# Varying a minibinder against a Myxococcota transcriptional repressor

An arginine projects from a helix at the heart of this site, surrounded by acidic and aliphatic side chains of the binder. It belongs to the target, a transcriptional repressor from Myxococcota, or possibly one domain of it. The binder has 66 residues and three helices. All structures and binding effects here, however plausible, are computed rather than measured.

Target sequence: MAEPKQPTEALRSSLREAGLRATPARVAVLGVLRAAAAPLCHAEVVDLLDGRGGDPATVFRNLVTLVDAGFVHRTDVGDHVWRFEAGPAQGVSDPHDHAHFLCTECGEVTCMPGLLLKLPRGQPVPHSVRTRAVHIQVQGLCDECG

Starting binder: PLDLSKYPAAYKRAYAALRADEDEDDDDAEVDARLTSILASMTPEELGDFPRFMNAYLDDMLRRRQ

Here is the predicted structure of the unmutated complex.
């Protein structure tokens, strides 16, 4: 039986190209974040790993390393709980700059990568807004709570 | 720069372990054991507040990398 290429080997290669050791714990942490549909807090990452990333301190240290190396970025969706989200795969344009929706009733978080800002023609806005070097957070009621 | 004088002693030890790891990515098991021991030494109040410190550490680290 021919062995299929594993996603974990692609993760290992990406880490090594960035100068990081591709330890099993680090690969597992990055893999969970890449598979997630929304940003995860540290406790959620630990729960999803179910032991694969080592103890919670090991998971935390690997999150720090991955943030430092640019594989992961920290997201605050407006509830003052910091969360982590994987960046795009190697060689793909970085769409990190997308909006998140937070339901103020139930706490559900949703990614909205297609949200567009319409900028005023005659009003000055900060340069970072025009170049999209900003984070956009949207809060409201989800369809279940509204 | 991050002002460590505002933080409990346990947080300062965690800071030192994380800063040492930034320069050396060779001894993951030793660093993890130190962090686990430090976290285990924290009071419940310190442990509950530690994520806020880690957020400040990440902000400082990213600023230092520019």
């Amino acid at each position: 039986m021919a062995e299929p290429k594993q996603p974990t080997e692609a993760l290992r290669s990406s880490l090594r190209e960035a100068g990081l050791r591709a330890t099993p714990a680090r690969v597992a942490v990055l893999g969970v974040l890449r598979a997630a549909a929304a940003p995860l807090c540290h406790a959620e990452v630990v729960d999803l790993l179910d032991g694969r990333g080592g103890d919670p301190a090991t998971v935390f240290r690997n999150l720090v390393t991955l943030v430092d190396a640019g594989f992961v970025h920290r997201t605050d969706v407006g509830d003052h709980v910091w969360r982590f989200e994987a960046g795009p795969a190697q060689g793909v344009s970085d769409p990190h700059d997308h909006a998140h929706f937070l339901c103020t009733e139930c706490g559900e978080v949703t990614c909205m990568p297609g949200l567009l800002l319409k900028l005023p023609r005659g009003q000055p806005v900060p340069h970072s807004v025009r170049t999209r070097a900003v984070h956009i957070q949207v809060q409201g009621l989800c369809d279940e709570c509204g | 720069p991050l002002d460590l004088s505002k933080y409990p002693a346990a947080y300062k030890r965690a800071y030192a372990a994380l800063r040492a790891d930034e320069d050396e990515d060779d001894d993951d098991a030793e660093v993890d054991a130190r962090l686990t021991s430090i976290l285990a030494s924290m009071t419940p109040e310190e442990l509950g507040d530690f994520p806020r410190f880690m957020n400040a550490y990440l902000d400082d680290m990213l600023r230092r990398r520019q």

The central arginine is target Arg61, approached by binder helices 1 and 2, while the loop between them meets target Arg21. Binder helix 3 covers target Phe60, Val64 and Val67, a hydrophobic patch bordered by Asp68 and Arg74. Each mutant is made from the running best, initially the starting binder.

## 1. D59A

Binder Asp59, on helix 3, forms a salt bridge with target Arg74. Upon D59A, the complex is predicted to form less readily. No reliable pose emerges, but alanine cannot pair with arginine, which probably explains the loss. Asp59 stays.

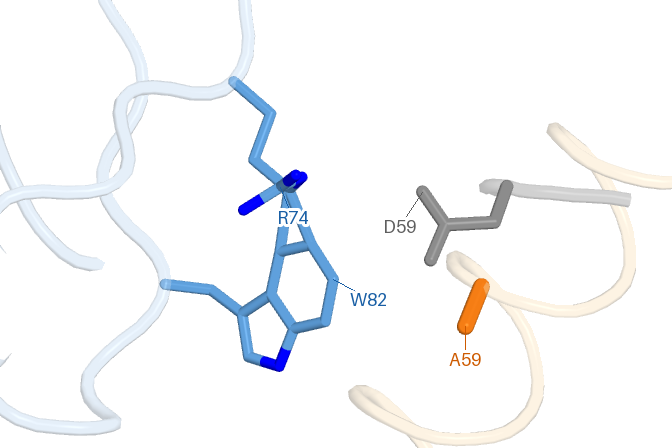
D59A near target Arg74 and Trp82, with the old side chain gray, the new one orange and target residues blue. Throughout, dashed lines are the polar contacts of just the one model drawn; a bond that most other predictions lack is treated as absent in the text.

## 2. D32W

Binder Asp32, on helix 2, rests against and hydrogen-bonds to target Thr58, and pairs with Arg61. If D32W is made, the binder is expected to bind worse. Its placement is uncertain, though an indole may be too bulky for this polar spot. The change is dropped.

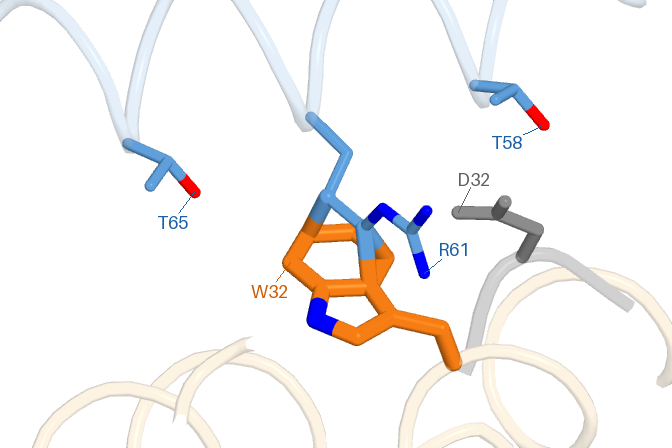
D32W beside target Thr58, Arg61 and Thr65.

## 3. L35R and L58F

Binder Leu35, on helix 2, touches target Arg61, while binder Leu58, on helix 3, contacts target Val64, Val67 and Arg74. The predicted effect of this mutant is to reduce binding, so neither change is kept. There is no dependable model of the contacts. Repulsion between arginines or crowding by the rigid ring could each be responsible.

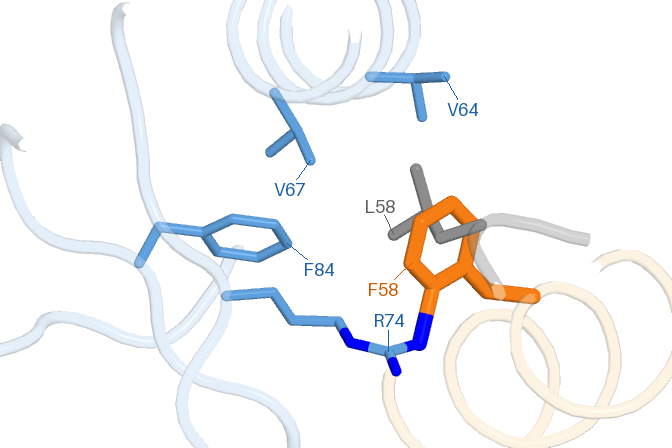
L58F among target Val64, Val67, Arg74 and Phe84.

## 4. M54W

Binder Met54, on helix 3, lies against target Phe60. The M54W mutant's affinity is estimated to be lower than that of the running best. The pose is unresolved, but tryptophan plausibly needs more room than this surface offers. Met54 remains.

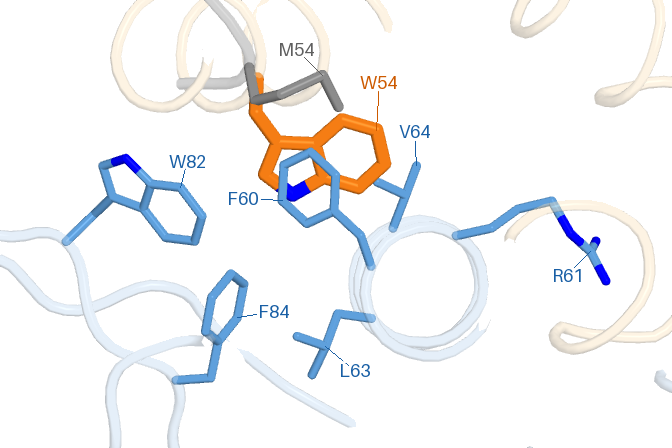
M54W laid onto the earlier pose, near target Phe60, Trp82 and Phe84.

## 5. D28T

Binder Asp28, on helix 2, leans on target Arg61 and forms a salt bridge with it. Upon D28T, the modelled complex forms less readily. No trustworthy geometry results. Threonine is polar but neutral, so the missing charge is the likely cause, and Asp28 is retained.

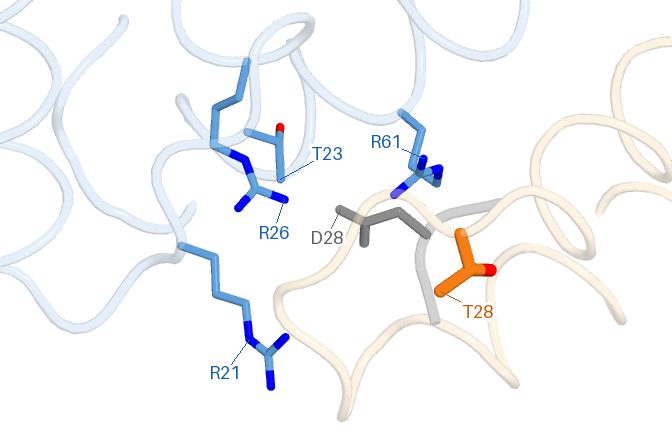
D28T with target Arg21, Thr23, Arg26 and Arg61.

## 6. M61R

Binder Met61, on helix 3, touches target Val64 and Asp68. If M61R is made, the binder is predicted to bind about equally well. The new arginine still touches Val64 and forms a salt bridge with Asp68, but binder Asp26 loses its backbone hydrogen bond to target Arg21. Gain and loss may cancel, and the running best stands.

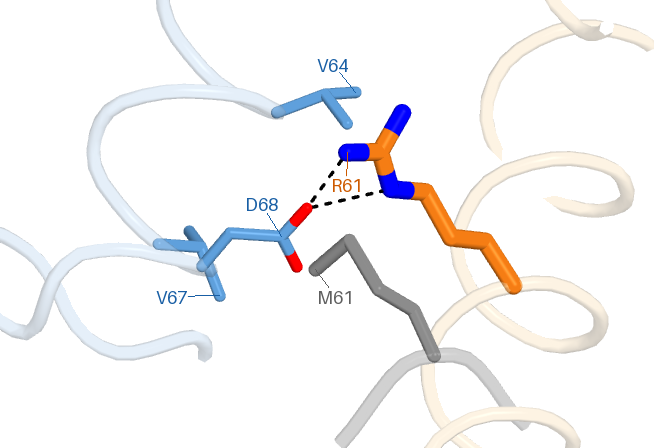
M61R beside target Val64, Val67 and Asp68.

## 7. D28H and R65P

Binder Asp28 pairs with target Arg61, and binder Arg65, at the end of helix 3, pairs with target Asp68. Relative to the running best, this mutant reduces computed binding and is set aside. Its contacts cannot be read with confidence. Both changes remove a salt-bridging charge, and proline may also fray the helix, so either could contribute.

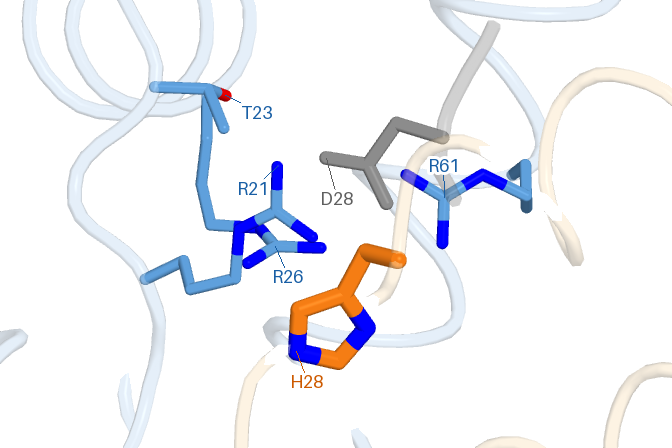
D28H with target Arg21, Thr23, Arg26 and Arg61.

## 8. D26N and L35M

Binder Asp26, in the loop, touches target Arg21 and makes a backbone hydrogen bond to it, while binder Leu35 lies along target Arg61. Estimated affinity falls below that of the running best, and both changes are discarded. Without a settled pose, the loss of loop charge and altered packing on Arg61 both remain possible reasons.

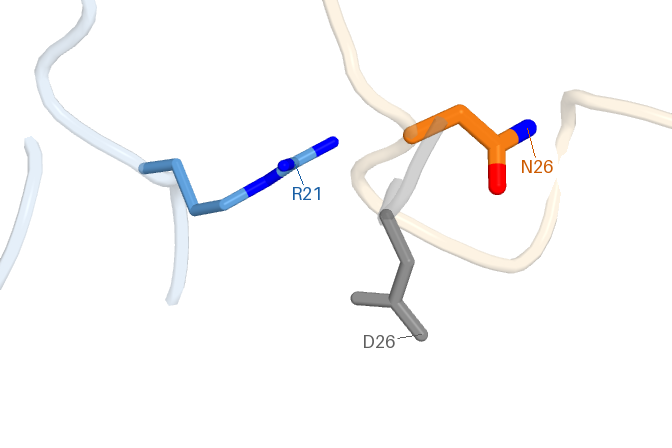
D26N overlaid on the earlier pose, beside target Arg21.

## 9. D26E

This change lengthens binder Asp26, next to target Arg21, while preserving its charge. Upon D26E, the complex is predicted to form more readily. Glu26 keeps the backbone hydrogen bond but no longer nestles against Arg21, so these contacts do not explain the gain. The mutant becomes the running best.

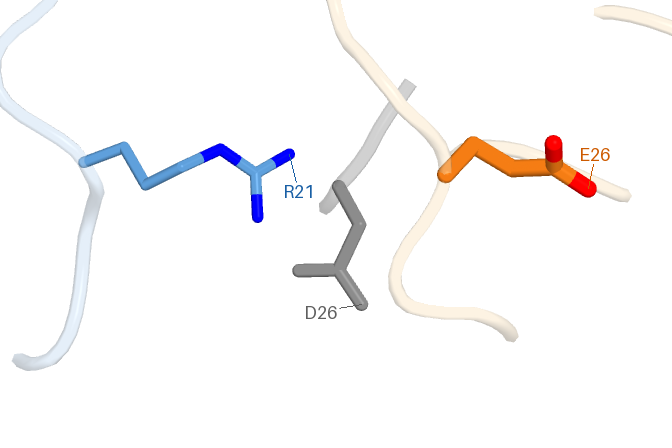
D26E beside target Arg21.

## 10. L18I and L58D

In the running best, binder Leu18, on helix 1, touches target Phe60 and Arg61, and binder Leu58 contacts target Val64, Val67, Arg74 and Phe84. If both changes are made, the binder is expected to bind far worse. No convincing pose is found. Burying a carboxylate in a largely hydrophobic patch is probably costly, although the branched isoleucine may share the blame. Both leucines stay.

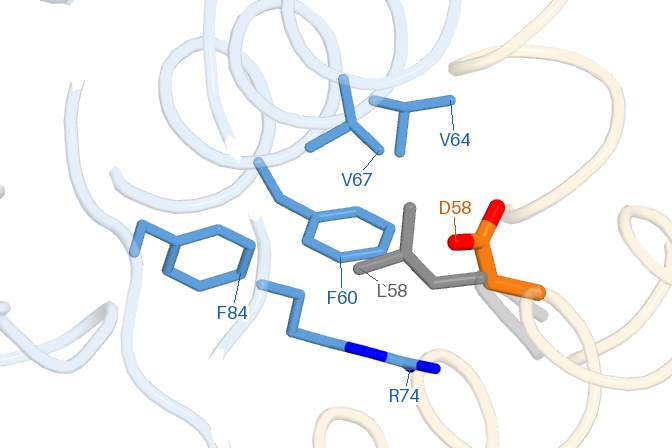
L58D laid onto the earlier pose, among target Phe60, Val64, Val67, Arg74 and Phe84.

## 11. D21P

Binder Asp21, on helix 1, sits against target Arg61 in a salt bridge. D21P does essentially nothing to predicted binding. The proline has no steady target contact and the pose shifts, costing binder Asp28 and Asp32 their salt bridges to Arg61 and binder Val31 its contact there. In apparent compensation, binder Glu22 touches target Arg21 and pairs with target Arg26, while binder Leu18 reaches target Val64. The change is not carried forward.

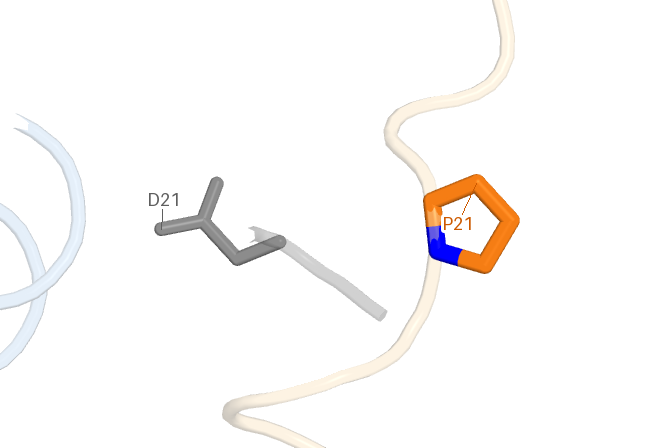
D21P with the old binder laid onto the new pose and no target residue close enough to draw.

## 12. M54Q and M61V

On helix 3, binder Met54 touches target His42 and Phe60, and binder Met61 touches target Val64 and Asp68. This mutant's affinity is estimated to be far lower than that of the running best, so it is dropped. Its binding mode is unclear. Valine is short and a poor helix former, and glutamine is less hydrophobic than methionine, but this pairing cannot separate their effects.

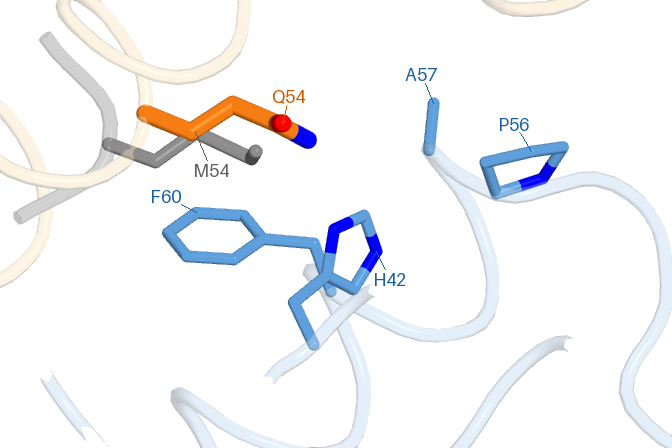
M54Q near target His42, Pro56, Ala57 and Phe60.

## 13. D32T

Binder Asp32 now touches target Thr58 and pairs with Arg61. Upon D32T, the modelled complex forms about as readily. Thr32 hydrogen-bonds to Arg61 and binder Leu35 reaches target Ala57, while binder Asp28 loses its salt bridges to target Arg21 and Arg61, and binder Val31 leaves Arg61. A small polar residue apparently suffices where tryptophan does not. The running best is unchanged.

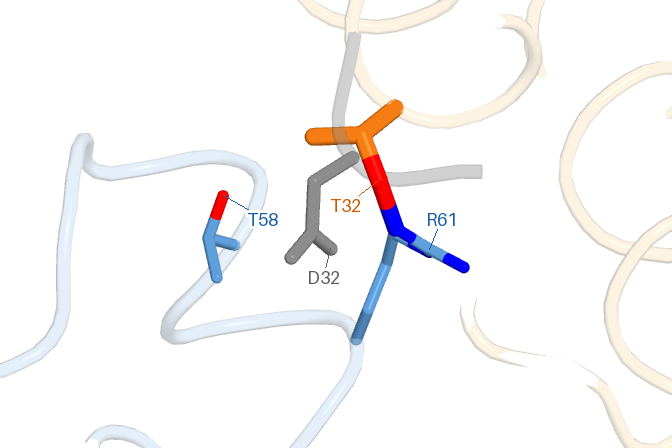
D32T beside target Thr58 and Arg61.

## 14. M54Q and L58M

Binder Met54 rests on target His42 and Phe60, and binder Leu58, a turn further along, on target Val64, Val67, Arg74 and Phe84. The predicted effect of this mutant is to improve binding greatly, and it becomes the running best.

Gln54 keeps the Phe60 contact, Met58 adds Phe60 to all of leucine's partners, and binder Asp32 regains its hydrogen bond to target Thr58. Flexible, unbranched methionine may fit the patch more closely. M54Q also appears in mutant 12, so its partner change evidently matters, but neither change here is tested alone.

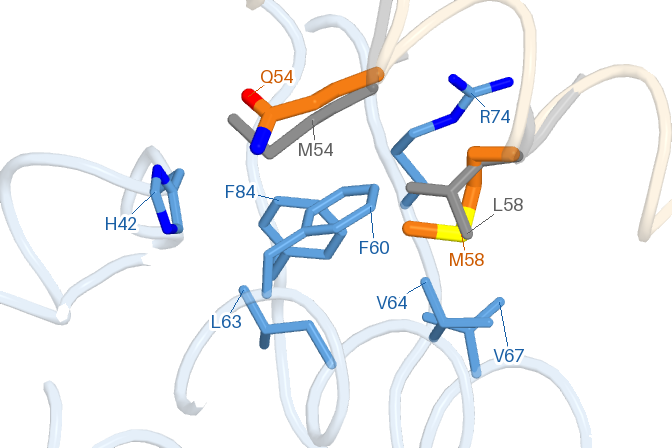
L58M and M54Q with target His42, Phe60, Leu63, Val64, Val67, Arg74 and Phe84.

## 15. D28A

Binder Asp28 now bridges target Arg21 and Arg61 and touches Thr23. If D28A is made, the binder is expected to bind far worse. No credible pose remains. Every mutant lacking this aspartate fares worse, which suggests that the flanking arginines need a negative charge between them. Asp28 is kept.

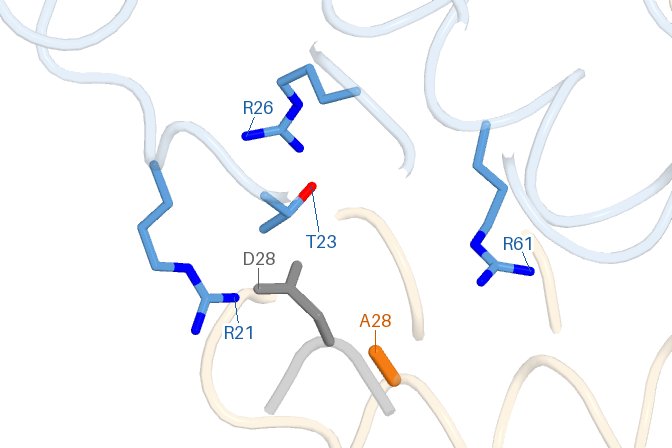
D28A among target Arg21, Thr23, Arg26 and Arg61.

## 16. D21G

Binder Asp21 still lies against target Arg61 and pairs with its charge. The D21G mutant's estimated affinity is far below that of the running best. Gly21 only grazes Arg61, and binder Thr36 loses contact with target Asp55. Proline also removes this salt bridge yet is tolerated in an earlier background, so glycine may suffer from lacking compensating contacts or from loosening helix 1. Asp21 stays.

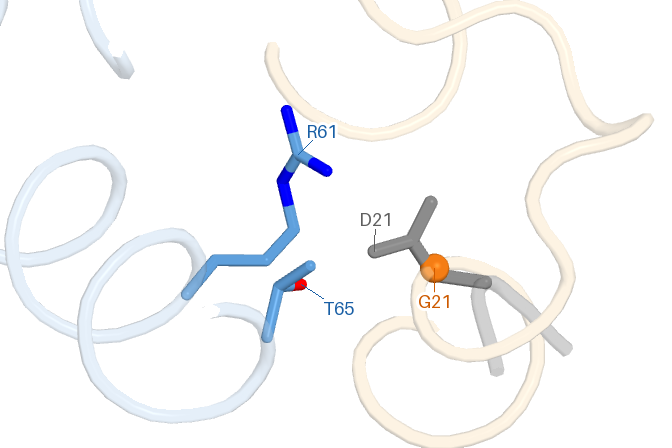
D21G near target Arg61 and Thr65.

## 17. A14L and E26A

Binder Ala14, on helix 1, makes no lasting target contact, and binder Glu26 by now only brushes target Arg21. Upon A14L and E26A, the complex is predicted to form more readily. Neither new residue engages the target more than before, but binder Leu35 gains contact with target Ala57, and binder Phe50 with target Pro56. The benefit seems indirect, perhaps through the binder's own packing, and cannot be assigned to either change. Both are carried forward.

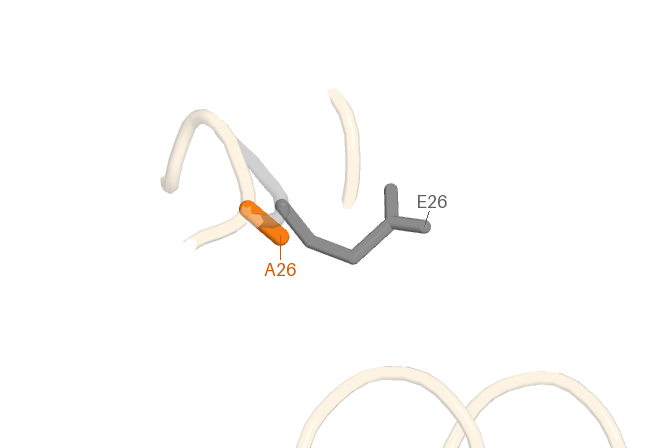
E26A, with no target residue near enough to be drawn.

## 18. D25N and Y57V

Binder Asp25, in the loop, forms a salt bridge with target Arg21, and binder Tyr57, on helix 3, covers target Phe60 and Val64. Relative to the running best, this mutant sharply reduces computed binding. Asn25 has no stable partner, and Val57 keeps only Phe60. Binder Met58 and Met61 both leave target Val67, and Met61 also leaves target Asp68, which binder Leu62 now touches. Lost charge and looser helix 3 packing may both contribute. Neither change is kept.

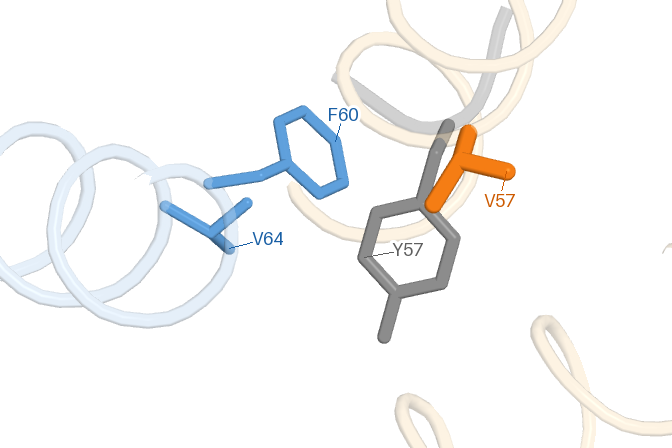
Y57V beside target Phe60 and Val64.

## The overall best

Mutant 17 is the overall best and is predicted to bind far better than the start, with a confidently modelled interface. It carries A14L, D26A (by way of glutamate), M54Q and L58M.

Final binder: PLDLSKYPAAYKRLYAALRADEDEDADDAEVDARLTSILASMTPEELGDFPRFQNAYMDDMLRRRQ

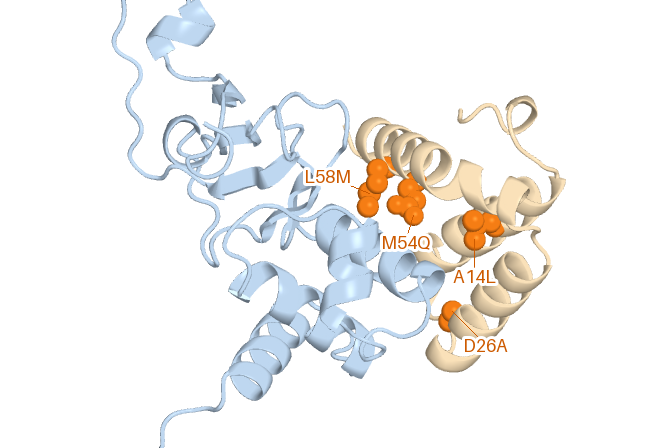
The whole final complex, with the target pale blue, the binder pale orange and side chains that differ from the start as orange spheres.

## What this target wants

The predictions favor acidic side chains around target Arg21 and Arg61. Binder Asp28, which bridges both, is the clearest case, supported by Asp21, Asp25 and a small polar residue at position 32. Binder Leu18, Val31 and Leu35 supply nonpolar packing around Arg61.

Over target Phe60, Val64 and Val67, they favor long hydrophobic or aromatic side chains: binder Tyr57, Met58 and Met61, although arginine is tolerated at 61. Met58 is favored together with Gln54, which hydrogen-bonds to target His42 in the final model. At the rim, binder Asp59 and Arg65 complement target Arg74 and Asp68.

The predictions disfavor removing the charge at binder position 28 or 59, tryptophan at 32 or 54, and glycine at 21. Arginine at 35, aspartate or phenylalanine at 58, and valine at 57 or 61 also look best avoided, though that evidence comes only from paired changes.